Student: The target is an RxLR effector protein from Phytophthora: MPIGKNDFIESKMVVKLFTSRNFKVWSNYATELNKKDPETAMFAALKDVFGEKNVATMIVLGKDSWSSNSVAKKLETAQFKSWYERGQRPDDVLKNMLGVNIREIKMYPREMKIWEDYTRYDLKRKIKY

The starting antibody Fv, numbered sequentially along each chain, is: VH: QVQLQESGPGLVKPSETLSLTCTVSGFSVSYYGWHWVRQAPGKGLEWLGVIYSSGNTDYNTPFTSRLTISVDTSKNQFSLKLSSVTAADTAVYYCARSLGSGIVHWGQGTLVTVSS VL: EIVLTQSPDFQSVTPKEKVTITCRASQSVSSWLHWYQQKPDQSPKLLIKHVSQSLDGIPSRFSGSGSGTDFTLTINSLEAEDAATYYCQQALRYPDTFGQGTKLEIK

A model of the two together, with the target as the first chain:
């Protein structure tokens, strides 16, 4: 079972999905229905279909291709915003969202990257009263 | 916008179970990290625990055998039960929500007195 | 468990003076240290997250510094409304812990 590993999620599959006509149509529709925050809606829909961990993997893989990079970065921001608003710390993301024990993080280079990137997001996020 | 309100009995007898509810307004209880923090009269803040949307909890070490934090999504509430209370459990109890690691939104607090 | 020790426990201060409050952790908490203000009969209020990052709306006279195990909250020109108890909190490892508090009073 590839939990925390992305053996059955390949970069080619992710790029094909994020650049597909059906995905573009859906993305445009989500933008028109929620002009204020369409990326959050897109992320929520992907999470419902693929699950939190798989979407995190898809985002990492999508960022590695110029053709899907822009979509992947927008989804990454939406995912990090979701985690932050849910009170998840970087270590909570590993445990609660990715199913990775922090002591074993070196065995999980993709999840380690997600953890590092979210740590930077957390450290920079401003909170307004 | 975000409002948290503690409710429950203000007086609990020793050896009984302290039970408090936090009613959440403005958003769903199902998707956030929810904390309980208490403060004995004249004393400092003591973190009790947290529950996340996954159902995962973390409890402060002295309370692991006595504390239960749970969520009731139908009522948009989360709750605290602390069993086998003594006078040492007399405190103001706060429910709260975190953003990232910071505890940002706090209820107004409710005093619970443990006395015969 | 990570113990946070604040200093001083209590300080009586004159308005417009500079106030420093220290927080020492029993082991490194990296940058996962937050400062809270609690005025009498009120809920705590998060002032500064991650050592030095003030929340929007917090007066600029409040600042934080430090790293690892030694942290400082500074109030550069104390106002009367700053009379409160201040707590540091670490959020690196569960269980979360608070310092014992530093009470500031106005002379």
């Amino acid at each position: 079972m590839p939990i925390g590993k992305n053996d059955f999620i390949e970069s080619k599959m992710v790029v094909k999905l994020f650049t597909s006509r059906n995905f573009k149509v859906w993305s445009n529709y989500a933008t028109e229905l929620n002009k204020k925050d369409p990326e959050t809606a897109m992320f929520a829909a992907l999470k419902d279909v693929f699950g939190e961990k798989n979407v995190a993997t898809m985002i990492v893989l999508g960022k590695d291709s110029w053709s899907s990079n822009s979509v992947a970065k927008k989804l990454e921001t939406a995912q990090f915003k979701s985690w932050y608003e849910r009170g998840q710390r970087p270590d909570d993301v590993l445990k609660n969202m990715l199913g990775v024990n922090i002591r074993e993080i070196k065995m999980y280079p993709r999840e380690m990257k997600i953890w590092e990137d979210y740590t930077r997001y957390d450290l920079k996020r401003k909170i307004k009263y | 916008q975000v409002q948290l309100q503690e409710s429950g009995p203000g007086l609990v007898k020793p050896s009984e179970t302290l039970s408090l509810t936090c009613t959440v307004s403005g958003f769903s209880v199902s998707y956030y990290g929810w904390h309980w923090v208490r403060q004995a009269p004249g004393k400092g803040l003591e973190w009790l625990g947290v529950i996340y949307s996954s159902g995962n909890t973390d409890y402060n070490t002295p309370f692991t055998s006595r504390l239960t934090i749970s969520v009731d999504t139908s009522k948009n509430q989360f709750s605290l039960k602390l069993s086998s209370v003594t006078a040492a459990d007399t405190a103001v109890y706060y429910c709260a929500r975190s953003l990232g690691s910071g505890i940002v939104h706090w209820g107004q607090g409710t005093l619970v007195t443990v006395s015969s | 468990e990570i113990v946070l020790t604040q200093s001083p426990d209590f300080q009586s201060v004159t308005p417009k003076e500079k106030v420093t409050i220290t927080c020492r952790a029993s082991q490194s908490v990296s940058s996962w240290l937050h400062w809270y203000q609690q005025k009498p009969d009120q809920s705590p209020k998060l002032l500064i997250k991650h050592v030095s990052q003030s929340l929007d709306g917090i007066p600029s006279r409040f600042s934080g510094s430090g790293s690892g195990t030694d942290f400082t909250l500074t109030i550069n020109s104390l106002e009367a409304e700053d009379a409160a108890t201040y707590y540091c909190q670490q959020a690196l490892r569960y269980p979360d812990t608070f310092g014992q508090g530093t009470k500031l009073e106005i002379k």

Tutor: All structures and binding outcomes here are predictions, with no measured affinities behind them.

Student: What does the first trial, VH G33E/D58Y, do?

Tutor: It is predicted to weaken binding greatly. In the starting design, VH G33 makes a backbone hydrogen bond with target R86, and VH D58 forms a salt bridge with target K95. The variant cannot be placed reliably. Tyrosine lacks the charge for that bridge, and glutamate may crowd the backbone contact, but either change could be responsible.

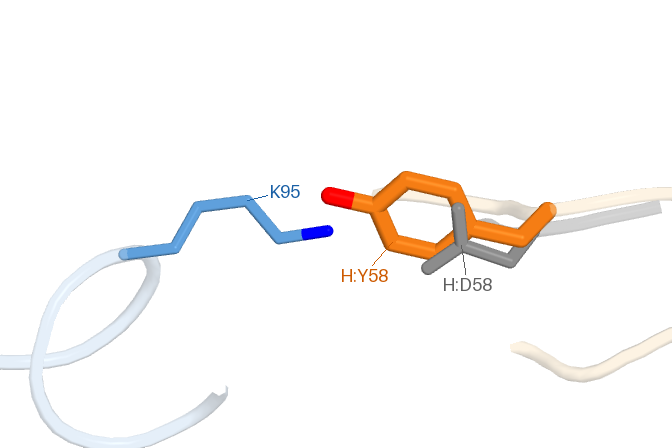
VH D58Y near target K95, overlaid on the earlier pose, with the old side chain gray, the new one orange and target residues blue. Each close-up shows one of several predicted models, with close polar atoms joined by dashes; the text follows the consensus of the predictions, so the two can differ.

Student: And VH G33N/Y52D?

Tutor: Predicted binding is stronger, and this becomes the working design. VH N33 keeps the backbone bond with target R86 and adds hydrogen bonds to target Q88 and the G87 backbone, a plausible fit for a small amide. VH Y52 had contacted target G87, Q88 and D92; the aspartate bonds to target N96 instead. VH D58 also loses its salt bridge. This trial alone cannot divide the credit.

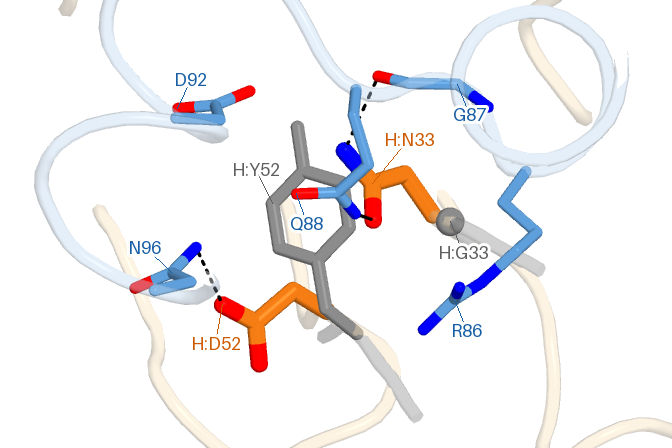
VH G33N/Y52D with target R86, G87, Q88, D92 and N96.

Student: How does VH N56I fare on that background?

Tutor: Predicted binding is much weaker. VH N56 only grazes target N96, yet with isoleucine no dependable pose emerges. So light a contact hardly explains the loss; perhaps asparagine helps shape its loop, CDR-H2.

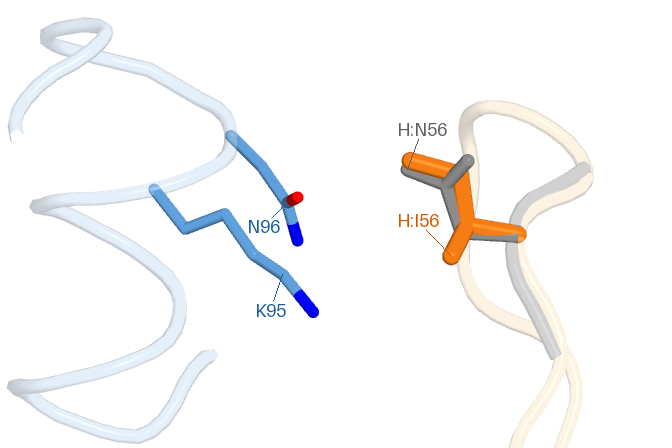
VH N56I overlaid on the earlier pose, beside target K95 and N96.

Student: What about VH D52S/S101W?

Tutor: The pair is predicted to weaken binding. Serine at VH 52 loses the hydrogen bond to target N96. VH S101 rested against target R89, whereas tryptophan lies against target Y84, I127 and Y129. The pose shifts, bringing new bonds to target D92 and K95, but VH Y32 leaves target E85 and VH N33 loses its backbone bond with target R86. The new contacts apparently do not repay that disruption.

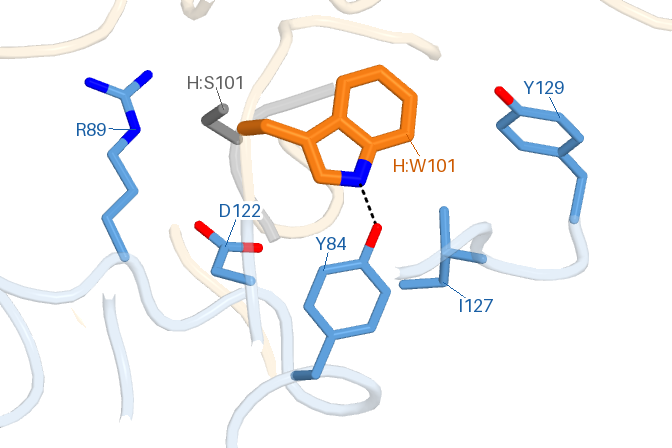
VH S101W among target Y84, R89, D122, I127 and Y129.

Student: What happens with VH Y32W?

Tutor: It greatly weakens predicted binding. VH Y32 sits against target E85 and R86, while the tryptophan variant has no trustworthy placement. Both residues are aromatic, but the larger double ring may not fit against this helix.

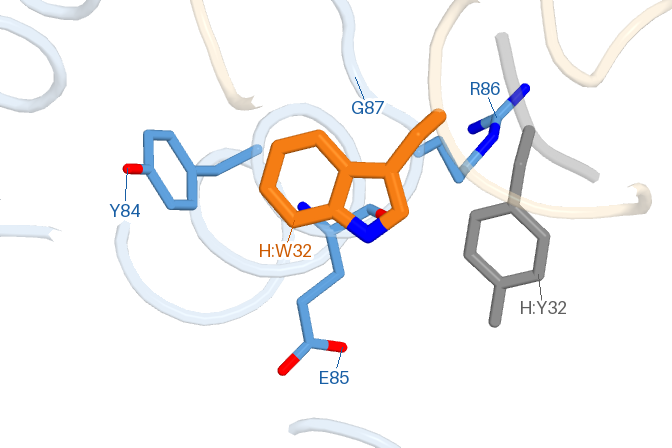
VH Y32W beside target Y84, E85, R86 and G87.

Student: And VH S101N with VL Y94F?

Tutor: Predicted binding is far weaker. VH S101 and VL Y94 both lie against target R89, and the variant's pose is uncertain. One change adds bulk near that arginine and the other removes a hydroxyl, so crowding or lost polarity could be the cause.

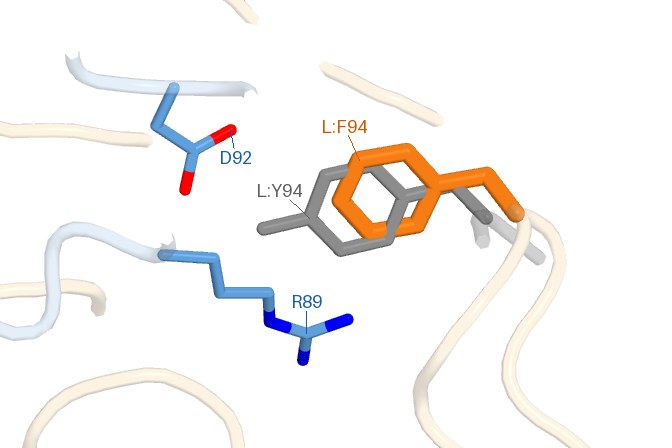
VL Y94F overlaid on the earlier pose, near target R89 and D92.

Student: What does VL L55F do?

Tutor: It is predicted to weaken binding sharply. VL L55 touches both target I127 and Y129, but phenylalanine keeps only I127. VH L99 also loses target I127, and VL K45 loses target Y129, although contacts with target T119 and Y84 appear elsewhere. The rigid ring seems to disturb the fit around the target's tail.

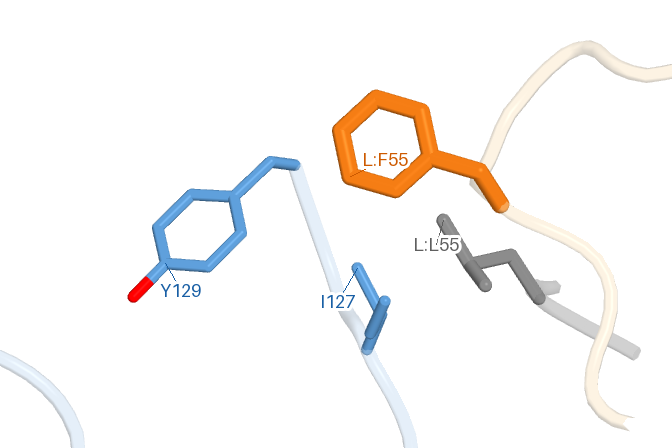
VL L55F next to target I127 and Y129.

Student: How about VH D58E?

Tutor: This is predicted to strengthen binding, and it joins the working design. VH D58 had no lasting target contact, whereas glutamate forms a salt bridge with target K95. The charge is the same, so the extra methylene probably supplies the reach. VL Y94 also gains contact with target D92.

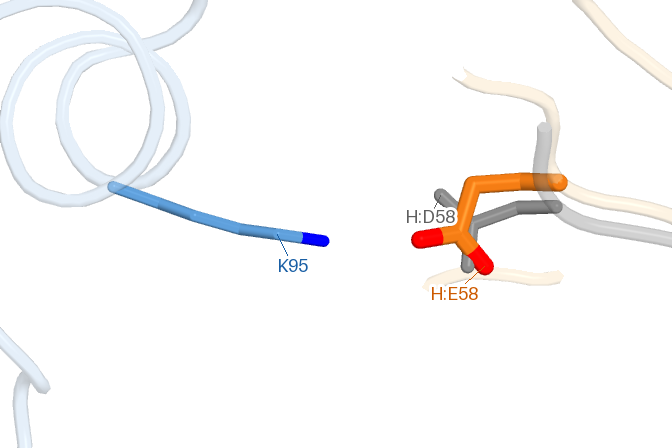
VH D58E with target K95.

Student: What comes of VH L99R with VL Y94Q?

Tutor: Much weaker predicted binding. VH L99 nestles against target Y84, E85 and I127, while VL Y94 touches target R89 and hydrogen-bonds to target D92. No reliable complex emerges for the variant. A long, charged residue in a partly hydrophobic patch could be costly, as could losing the aromatic ring.

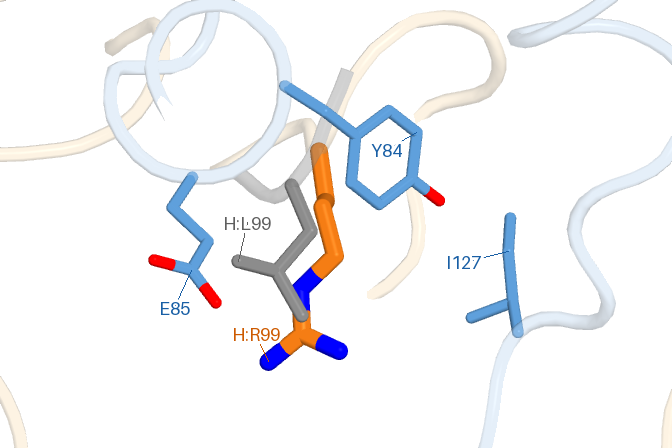
VH L99R near target Y84, E85 and I127.

Student: And VH L99E with VL L55V?

Tutor: Predicted binding is essentially unchanged, so the working design stays. Glutamate at VH 99 keeps target Y84 but gives up E85 and I127, while valine at VL 55 still touches target I127 and Y129. VL K49 gains a hydrogen bond to target Y84, and VH V104 loses target Y129. Both changes may be tolerated, or their effects may cancel.

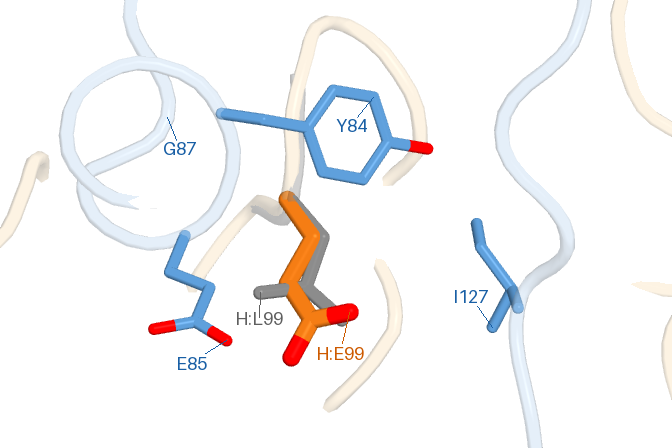
VH L99E near target Y84, E85, G87 and I127.

Student: What is the outcome for VH N33M/V104I?

Tutor: Together they are predicted to weaken binding greatly. VH N33 hydrogen-bonds along target R86, G87 and Q88, and VH V104 fits against target I127 and Y129. The variant's pose is unresolved. Methionine cannot reproduce an amide's hydrogen bonds, and isoleucine may crowd the tail, but the trial does not separate these effects.

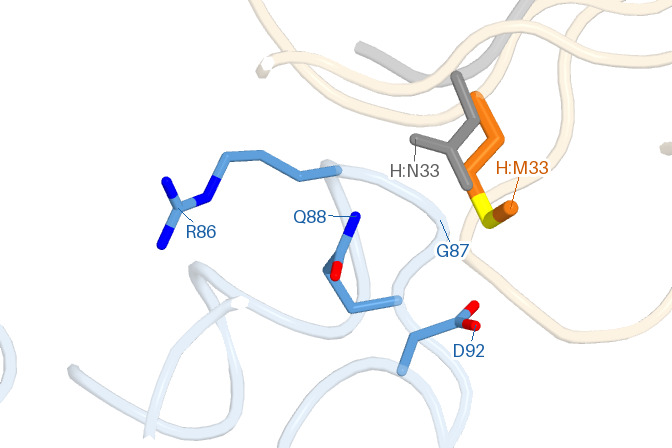
VH N33M overlaid on the earlier pose, with target R86, G87, Q88 and D92.

Student: What about VH N56D?

Tutor: Predicted binding is far weaker. The faint contact between VH N56 and target N96 disappears, and VL Y94 no longer rests against target D92. Those losses seem too small to explain it. Since both hydrophobic isoleucine and similarly sized, charged aspartate fare badly, this position may need the neutral amide.

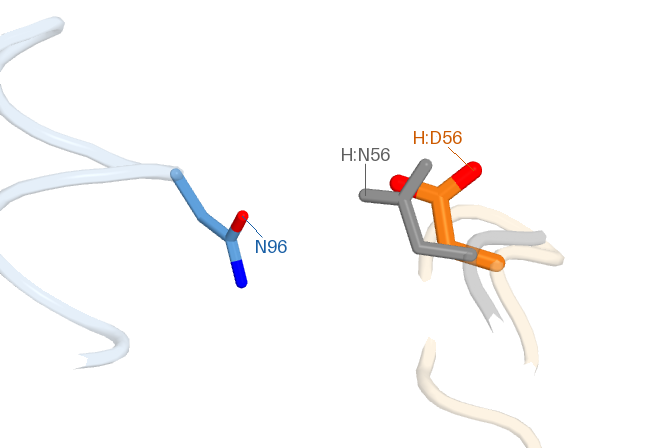
VH N56D beside target N96.

Student: How does VH D52Y fare?

Tutor: It strengthens predicted binding and is carried forward. VH D52 bonded to target N96; the restored tyrosine both leans on and hydrogen-bonds to target D92. VH S53 gains contact with target R86, though VH N33 sits less closely against target G87. Removing a negative charge near that target aspartate may help too. This suggests that VH G33N drove the earlier paired gain, although the background now differs.

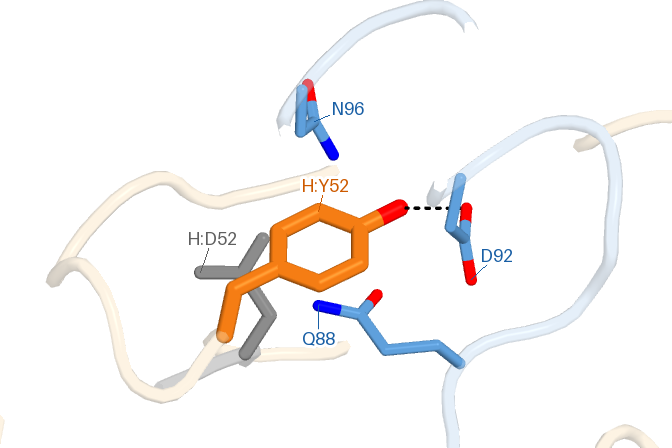
VH D52Y with target Q88, D92 and N96.

Student: And VH R97Y/S98K?

Tutor: Predicted binding is weaker. Locally little differs: VH 97 still bonds to the backbone of target E85, and VH 98 still only brushes target Y84 through G87. Farther away, VL Y94 loses its hydrogen bonds to target R89 and D92, and a backbone bond to that arginine passes from VL A91 to VL L92. The cost may therefore be indirect.

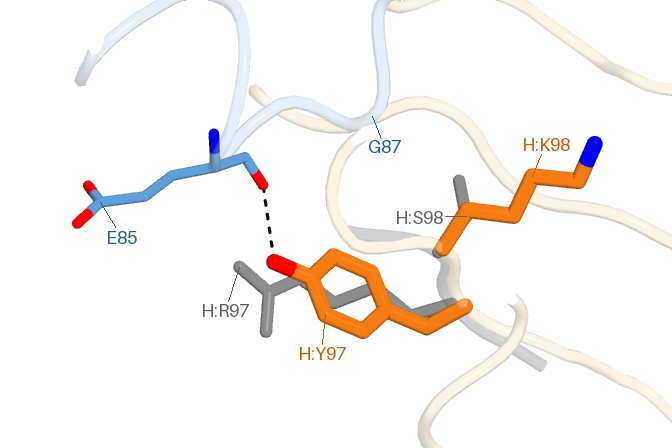
VH R97Y/S98K near target E85 and G87.

Student: What does VH G100T do?

Tutor: It is predicted to weaken binding by a wide margin. Threonine keeps glycine's backbone bond with target Y84 and adds contacts with target Q88, Y118 and D122. However, VH S53 loses target R86, VH S101 loses target R89, and VL W32 loses target L123. Making room for a branched side chain may strain the loop and loosen the surrounding fit.

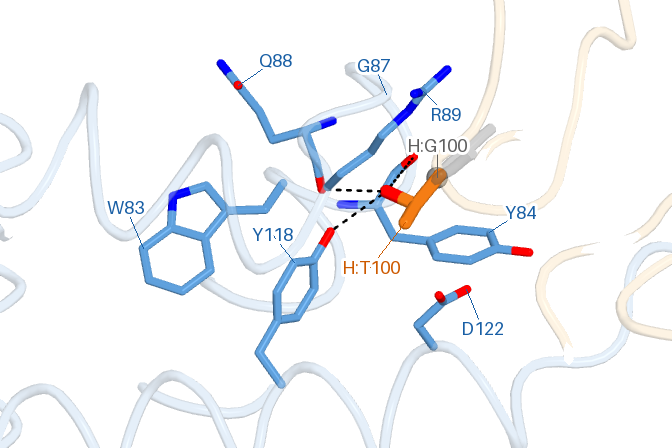
VH G100T among target Y84, Q88, R89, Y118 and D122.

Student: Which design is best overall?

Tutor: The one carrying VH G33N/D58E, with the original VH Y52. Its predicted binding is far stronger than the start's, and its interface is modelled with confidence: VH: QVQLQESGPGLVKPSETLSLTCTVSGFSVSYYNWHWVRQAPGKGLEWLGVIYSSGNTEYNTPFTSRLTISVDTSKNQFSLKLSSVTAADTAVYYCARSLGSGIVHWGQGTLVTVSS VL: EIVLTQSPDFQSVTPKEKVTITCRASQSVSSWLHWYQQKPDQSPKLLIKHVSQSLDGIPSRFSGSGSGTDFTLTINSLEAEDAATYYCQQALRYPDTFGQGTKLEIK

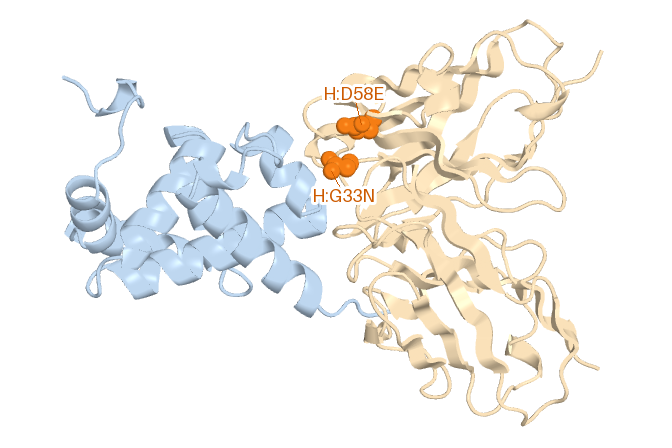
The final complex, with the target pale blue, the binder pale orange and the VH G33N/D58E side chains as orange spheres.

Student: So what does this target want from a binder?

Tutor: Along target R86 to K95, the predictions favor polar partners with suitable reach: a small amide at VH 33 for target G87 and Q88, tyrosines at VH 52 and VL 94 for target D92, and glutamate at VH 58 for target K95. VL D96, never varied, supplies a salt bridge to target R89.

Around target I127 and Y129, they favor modest aliphatic side chains, as at VL L55, VH L99 and VH V104, with some latitude shown by VH L99E paired with VL L55V.

They also favor keeping VH N56, G100 and the R97 and S98 pair, and avoiding larger rings at VH 32 and VL 55. Added bulk deserves particular caution when it gains local contacts by displacing those its neighbors already make.